# Tuning an antibody Fv against an ArsR-type helix-turn-helix protein

The target is an HTH ArsR-type domain-containing protein from Oscillospiraceae, or possibly one domain of it. Its site is mostly helical, with hydrophobic side chains next to a cluster of glutamates.

Target sequence: MANPAKDAAALCALLANENRMVILCHLMTGPMNVGQLHKRLKGITQSALSQHLTLLRANRIVECDKQGQSMVYKIVDQRAIRLIETVEEIFLLKAAAGMPPDGETNERK

Starting Fv: VH: EVQLQQSGAELVKPGASVKLSCKASGYTFTGYHMHWVKQRPGQGLEWIGLIVPRKGKTYYNEKFKTRATLTVDKSSSTAYMQLSSLTSEDSAVYYCARTLHFLLGEGLDVWGTGTTVTVSS VL: QIVLTQSPALMAASPGEKVTITCSVSSSVGPGLIHWYQQKSETSPKPWIYGTSNLESGVPIRFSGSGSGTSYSLTISSLEAEDAATYYCQQLYNFPVTFGGGTKLEIK

A model of the two together, with the target as the first chain:
Amino acid sequence: MANPAKDAAALCALLANENRMVILCHLMTGPMNVGQLHKRLKGITQSALSQHLTLLRANRIVECDKQGQSMVYKIVDQRAIRLIETVEEIFLLKAAAGMPPDGETNERK
Amino acid sequence: EVQLQQSGAELVKPGASVKLSCKASGYTFTGYHMHWVKQRPGQGLEWIGLIVPRKGKTYYNEKFKTRATLTVDKSSSTAYMQLSSLTSEDSAVYYCARTLHFLLGEGLDVWGTGTTVTVSS
Amino acid sequence: QIVLTQSPALMAASPGEKVTITCSVSSSVGPGLIHWYQQKSETSPKPWIYGTSNLESGVPIRFSGSGSGTSYSLTISSLEAEDAATYYCQQLYNFPVTFGGGTKLEIK
């Protein structure tokens, strides 16, 4: 009795914030602590950033580990990674390309 | 230290193929897109295409699409470009260069060392 | 295809002078962002300005970038000898990705 619509809606709701999208895009490049992320985000307080990270951690999108005196975050939810890549593809890459079919799905062979 | 180390110079005959490598170090390879850029002597920069390493998805400049093939080996953090049916017009330096996720609005932030390809008739 | 036209193609200026290099874009690009690269003889291009106006790490503050729509520029407020190089503008957001033809800046 899985409810895939409910699960999909919950994941989309977590990504429905500009700052959380940007945070996750940066974490796709590798683990970062709060200070490193804060340097990359414009117009957000460190306290607001920490609240976003807390929300993402509570929903198991990211994990947090100690490295020395710092808490280092990384993405652990592969569905979130795939969705962010799909958003990039739709809004940026395919729009930029004016798109023919990609070479990976070979309907022409 | 983030580095893109490219393979050494190539001297090839017209009609041949070449496969260039670009080894990434110092960062999470699958977190960035890899581009390939051509620069002929005394000329500007021309984009060949990009590959998204996590998925292997590719986007090509139509000018190169029938002759260029971009691939990655995630286990060795290495990107490859194969270029076939070489002519003297293909004599150039070829760069790999990375970008972040396009949503972030940043450019090609690290460039490789470049590989010189010389096609001699 | 989006064509980026740089002007001038070649220029020379004296140390201390203000230098402006322009990049004209054939039509508006997606997010309206232009990137700039510095290239010196026999080296790889270096990232210089991203997102129209943001200096890359290590770029001297005498450099600035500006523009919107189809008109963009790179300005050096007071030219230094080390600034001699070729500068390229670039758009990433309409494929094929395109670069300007370059502006070669020499010191008098």

Numbering is sequential along each chain, not by an antibody scheme. Binder residues carry VH or VL, and all others are the target's. Every structure and outcome here is computed, and none has been checked by experiment.

At the start, CDR-H3 lies against C25, E88 and L92, while CDR-H2 forms salt bridges with E85 and E89. Each mutant is made from, and compared with, the best design so far, called the parent.

## VH F102->K

VH F102, in CDR-H3, rests against E88, L92 and L93, and its backbone hydrogen-bonds to E88. With lysine there, the Fv is a poorer predicted binder.

The backbone bond and L92 contact survive, but the pose shifts and VL F95 loses its backbone bond to A96. A charged, flexible chain probably covers the leucines less well than a ring.

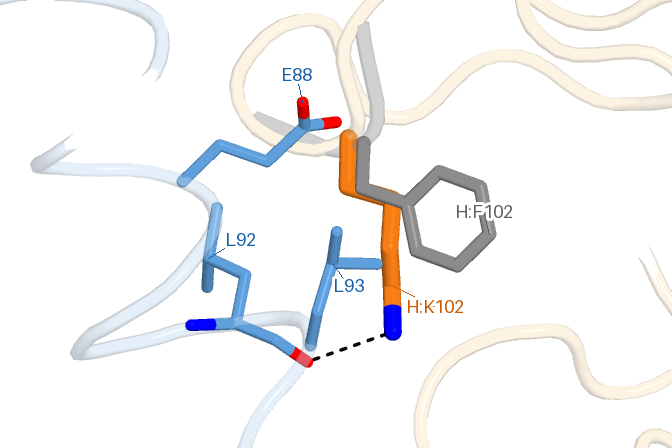
VH F102->K, with the old side chain in gray, the new one in orange, and target residues E88, L92 and L93 in blue. Dashes in these pictures mark polar contacts in a single prediction; the text goes by what most predictions agree on, which may be fewer bonds.

## VL N94->P

VL N94, in CDR-L3, only grazes A96. The proline mutant outperforms in silico and becomes the parent.

Proline itself merely brushes A95, but in the shifted pose VL Y93 meets L92 and hydrogen-bonds to the F91 backbone. The benefit may come from how the loop sits.

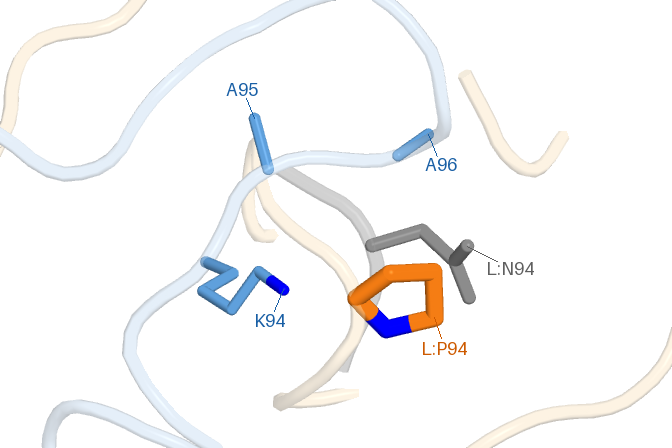
VL N94->P near target K94, A95 and A96.

## VH T28->I and VH G105->D

VH T28, in CDR-H1, now just reaches T29, and VH G105, in CDR-H3, has no stable contact. The calculation disfavors this pair.

Isoleucine settles against T29 and G30, while aspartate finds no partner. VH H101 and VL Y93 lose their hydrogen bonds to the target backbone. Replacing glycine might strain CDR-H3, though the swaps are not tested separately.

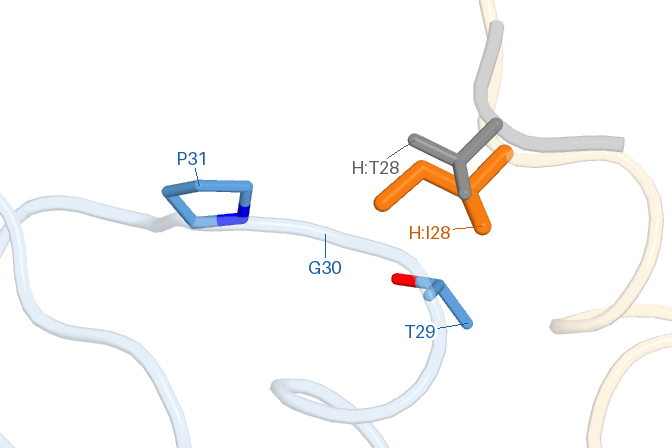
VH T28->I beside target T29, G30 and P31.

## VH H101->P, VH F102->Y and VL Y93->R

VH H101 contacts C25, I84 and E88 and bonds to the I84 backbone. VH F102 covers L92 and L93, and VL Y93 engages F91 and L92. Predicted binding is about unchanged, so the parent stays.

Proline meets T29, tyrosine lies against F91, L92 and A95, and arginine makes no lasting contact. A new backbone bond from VH L103 to E88 may help offset the losses.

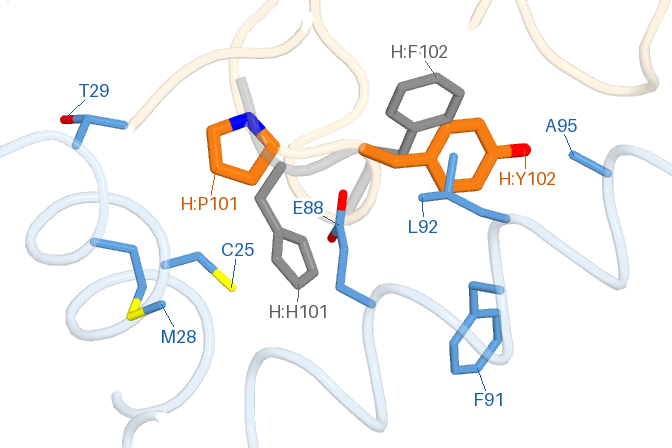
VH H101->P and VH F102->Y with target C25, T29, E88, F91, L92 and A95.

## VH Y59->R

VH Y59, in CDR-H2, leans on L93. This mutant is predicted to bind more weakly.

Arginine keeps L93 and adds A97, so the contacts don't explain the drop. Its charge may be a poor match for these nonpolar neighbors.

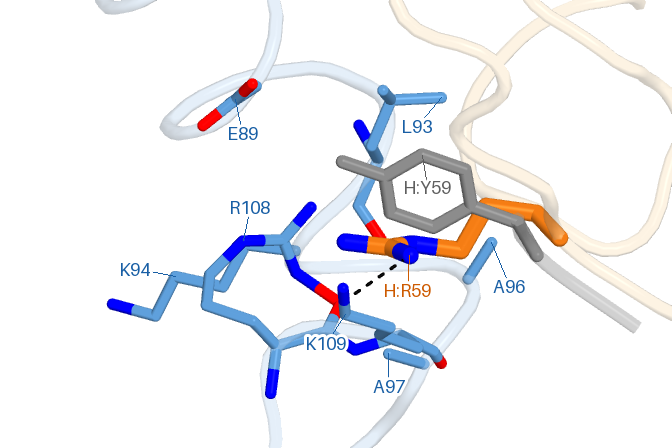
VH Y59->R near target E89, L93 and A97.

## VH L103->W, VH L104->I and VL P94->L

In CDR-H3, VH L103 touches C25 and L92, and VH L104 sits against V22, C25 and H26. VL P94 skims A95. Together, the swaps underperform in silico.

Tryptophan retains only L92 and isoleucine only V22, while the new VL leucine grazes A95 and A96. Both VH positions lose C25, suggesting that the original leucines fit this surface better.

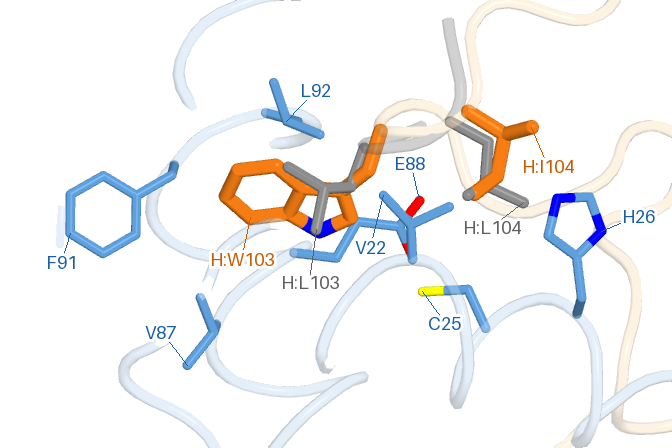
VH L103->W and VH L104->I with target V22, C25, H26 and L92.

## VH K55->H and VH Y59->H

VH K55, in CDR-H2, forms salt bridges with E85 and E89, while VH Y59 contacts L93. The calculation rates the mutant level with the parent, which is retained.

VH H55 hardly reaches E85, but VH H59 keeps L93 and hydrogen-bonds to E89. Either that bond compensates or the salt bridges contribute little.

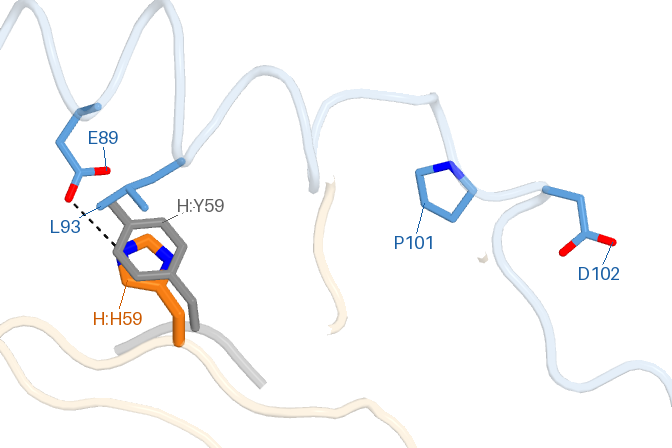
VH Y59->H beside target E89 and L93.

## VH K55->R and VL Y50->W

VH K55 pairs with the same two glutamates, and framework residue VL Y50 lightly touches K42. By the model, this mutant is about as likely to bind, and it is not carried forward.

Arginine gives up the salt bridges and sits near the like-charged R82, while tryptophan has no steady partner. The lysine's bridges therefore look dispensable.

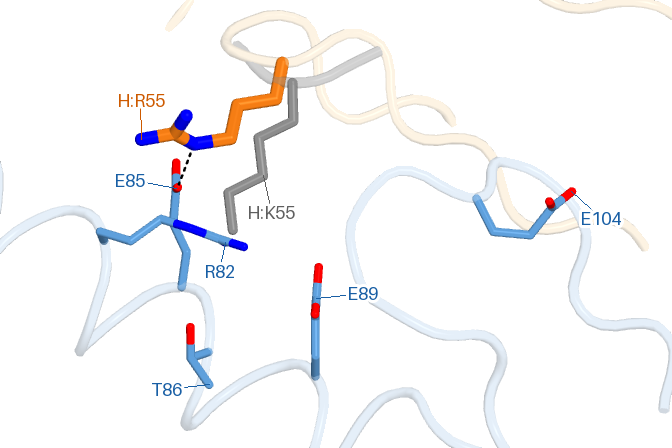
VH K55->R among target R82, E85 and E89.

## VH L104->I and VH E106->N

VH L104 spans V22, C25 and H26, and its loop neighbor VH E106 brushes H26. The double mutant is a poorer predicted binder.

Isoleucine loses V22, asparagine has no stable contact, and the pose shifts. Isoleucine again covers only part of the patch, perhaps because it branches nearer the backbone, but removing the glutamate could also matter.

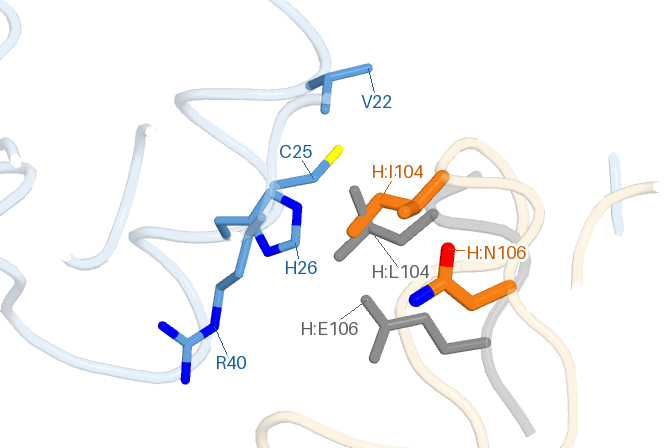
VH L104->I and VH E106->N with target V22, C25, H26 and R40.

## VH G56->L, VH F102->G and VH L104->P

VH G56, in CDR-H2, grazes E104. VH F102 lies on L92 and L93, and VH L104 on V22, C25 and H26. The model finds this mutant less likely to bind.

The new leucine makes no steady contact, and proline keeps its predecessor's partners. Glycine preserves the backbone bond to E88 but has no side chain to cover L92 and L93, a plausible cause of the decline.

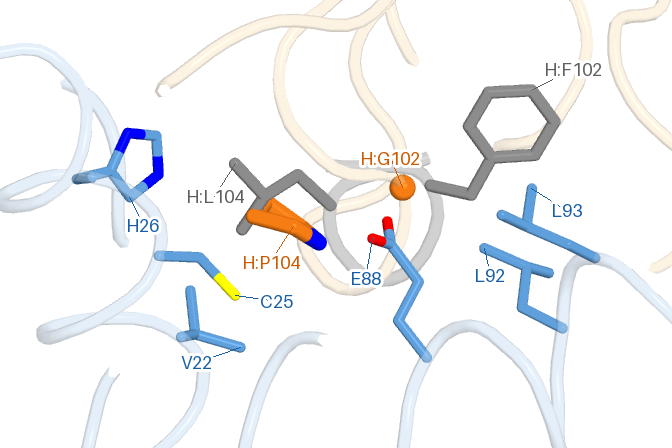
VH F102->G and VH L104->P with target V22, C25, H26, E88, L92 and L93.

## VH G56->S, VH F102->Y and VL Y93->L

VH G56 sits at the fringe by E104, VH F102 covers L92 and L93, and VL Y93 touches L92 and bonds to the F91 backbone. This combination is strongly disfavored by the calculation.

Serine has no lasting contact, tyrosine lies against E88 and F91, and leucine meets A95. The latter two positions both let go of L92, which may be costly, though no single swap can be blamed.

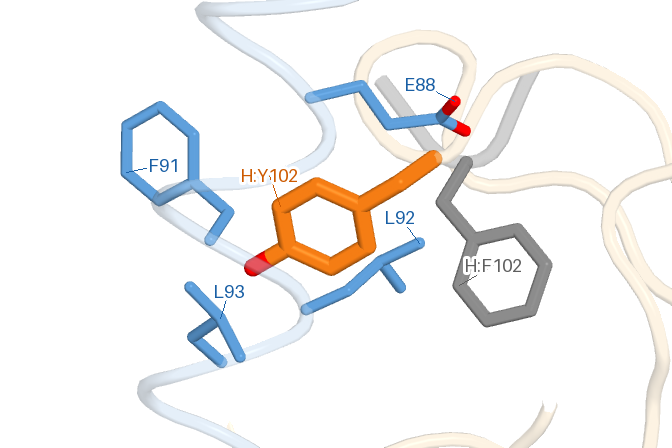
VH F102->Y near target E88, F91, L92 and L93.

## VH T28->I, VH H101->P and VL P94->S

VH T28 skims T29, and VL P94 skims A95. VH H101 contacts C25, I84 and E88, with its bond to the I84 backbone. The mutant is predicted to bind more tightly, and all three swaps pass into the new parent.

Isoleucine and serine make only glancing contacts. Proline rests on T29, and VH F102 now covers F91, L92 and A95, as tyrosine does in the earlier VH P101 mutant. Proline may shape the loop to place that ring, but its contribution is not isolated.

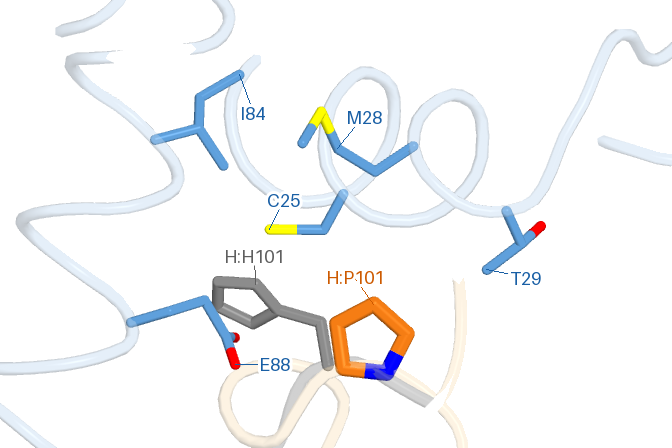
VH H101->P with target C25, M28, T29, I84 and E88.

## VH F102->Y and VH L108->F

VH F102 lies across F91, L92 and A95, while VH L108, near the end of CDR-H3, has no steady target contact. This mutant is a better predicted binder and takes over as parent.

Tyrosine keeps the same partners, including the backbone bond to E88, and VH F108 stays off the target. The contacts don't explain the gain; better internal support for the loop is one possibility.

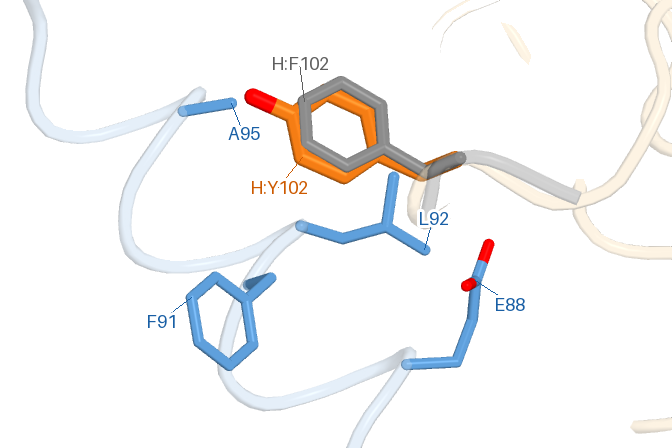
VH F102->Y against target E88, F91, L92 and A95.

## VL V29->L

VL V29, in CDR-L1, has no stable contact with the target. The swap makes no clear difference in silico, so the parent stands.

Leucine also stays out of the interface, which probably explains why this conservative change is tolerated.

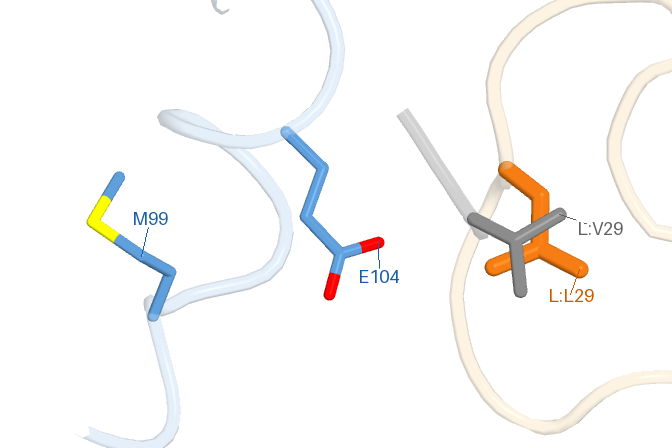
VL V29->L with target M99 and E104.

## VH Y32->D and VH P101->I

VH Y32, in CDR-H1, and VH P101 both press against T29. The mutant is predicted to bind far more weakly.

Aspartate scarcely reaches T29, and isoleucine turns to C25 and E88. VH I28 gains contact with T29 and G30, evidently without compensating. Losing the aromatic ring, proline's backbone restraint, or both could be responsible.

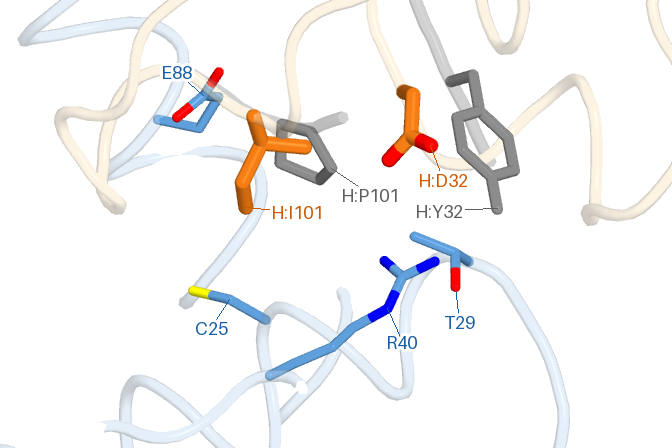
VH Y32->D and VH P101->I with target C25, T29, R40 and E88.

## The resulting Fv and what this target wants

The best design carries VH T28->I, VH H101->P, VH F102->Y, VH L108->F and VL N94->S, the last by way of proline. It is a far better predicted binder than the start, and its interface is modelled with confidence.

Final Fv: VH: EVQLQQSGAELVKPGASVKLSCKASGYIFTGYHMHWVKQRPGQGLEWIGLIVPRKGKTYYNEKFKTRATLTVDKSSSTAYMQLSSLTSEDSAVYYCARTLPYLLGEGFDVWGTGTTVTVSS VL: QIVLTQSPALMAASPGEKVTITCSVSSSVGPGLIHWYQQKSETSPKPWIYGTSNLESGVPIRFSGSGSGTSYSLTISSLEAEDAATYYCQQLYSFPVTFGGGTKLEIK

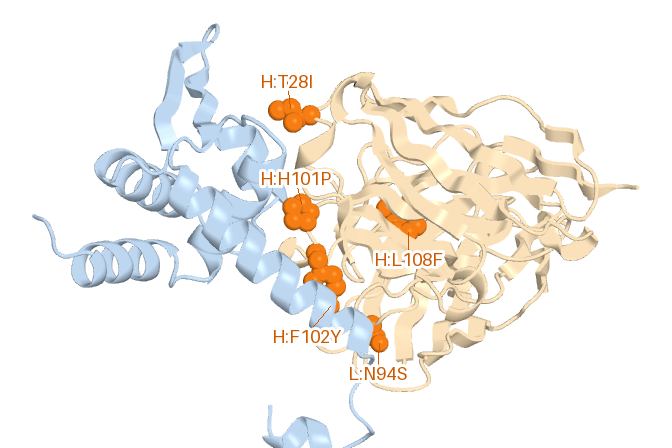
The final complex, with the target in pale blue, the binder in pale orange, and side chains that differ from the start as orange spheres.

The predictions favor a largely hydrophobic CDR-H3. That means an aromatic ring at VH 102 over F91, L92 and A95, leucine at VH 103 against C25, V87 and F91, and leucine at VH 104 on V22, C25 and H26. E88 is the polar anchor, accepting hydrogen bonds from VH H33 and the backbones of VH Y102 and VH L103.

Around that core, the favored design places VH Y32 and VH P101 on T29, and the rings of VH Y59 and VL F95 on L92 and A96. Salt bridges join VH R54 to E85 and VH E106 to R40, whereas VH K55 appears replaceable.

Single swaps argue against lysine at VH 102 and arginine at VH 59. Less directly, combined swaps argue against glycine at VH 102, replacing the leucines at VH 103 and VH 104, or giving up VH Y32 and VH P101 together. Context also matters: VH F102->Y appears in neutral, much poorer and better predicted binders, so it is best judged alongside the swaps that accompany it.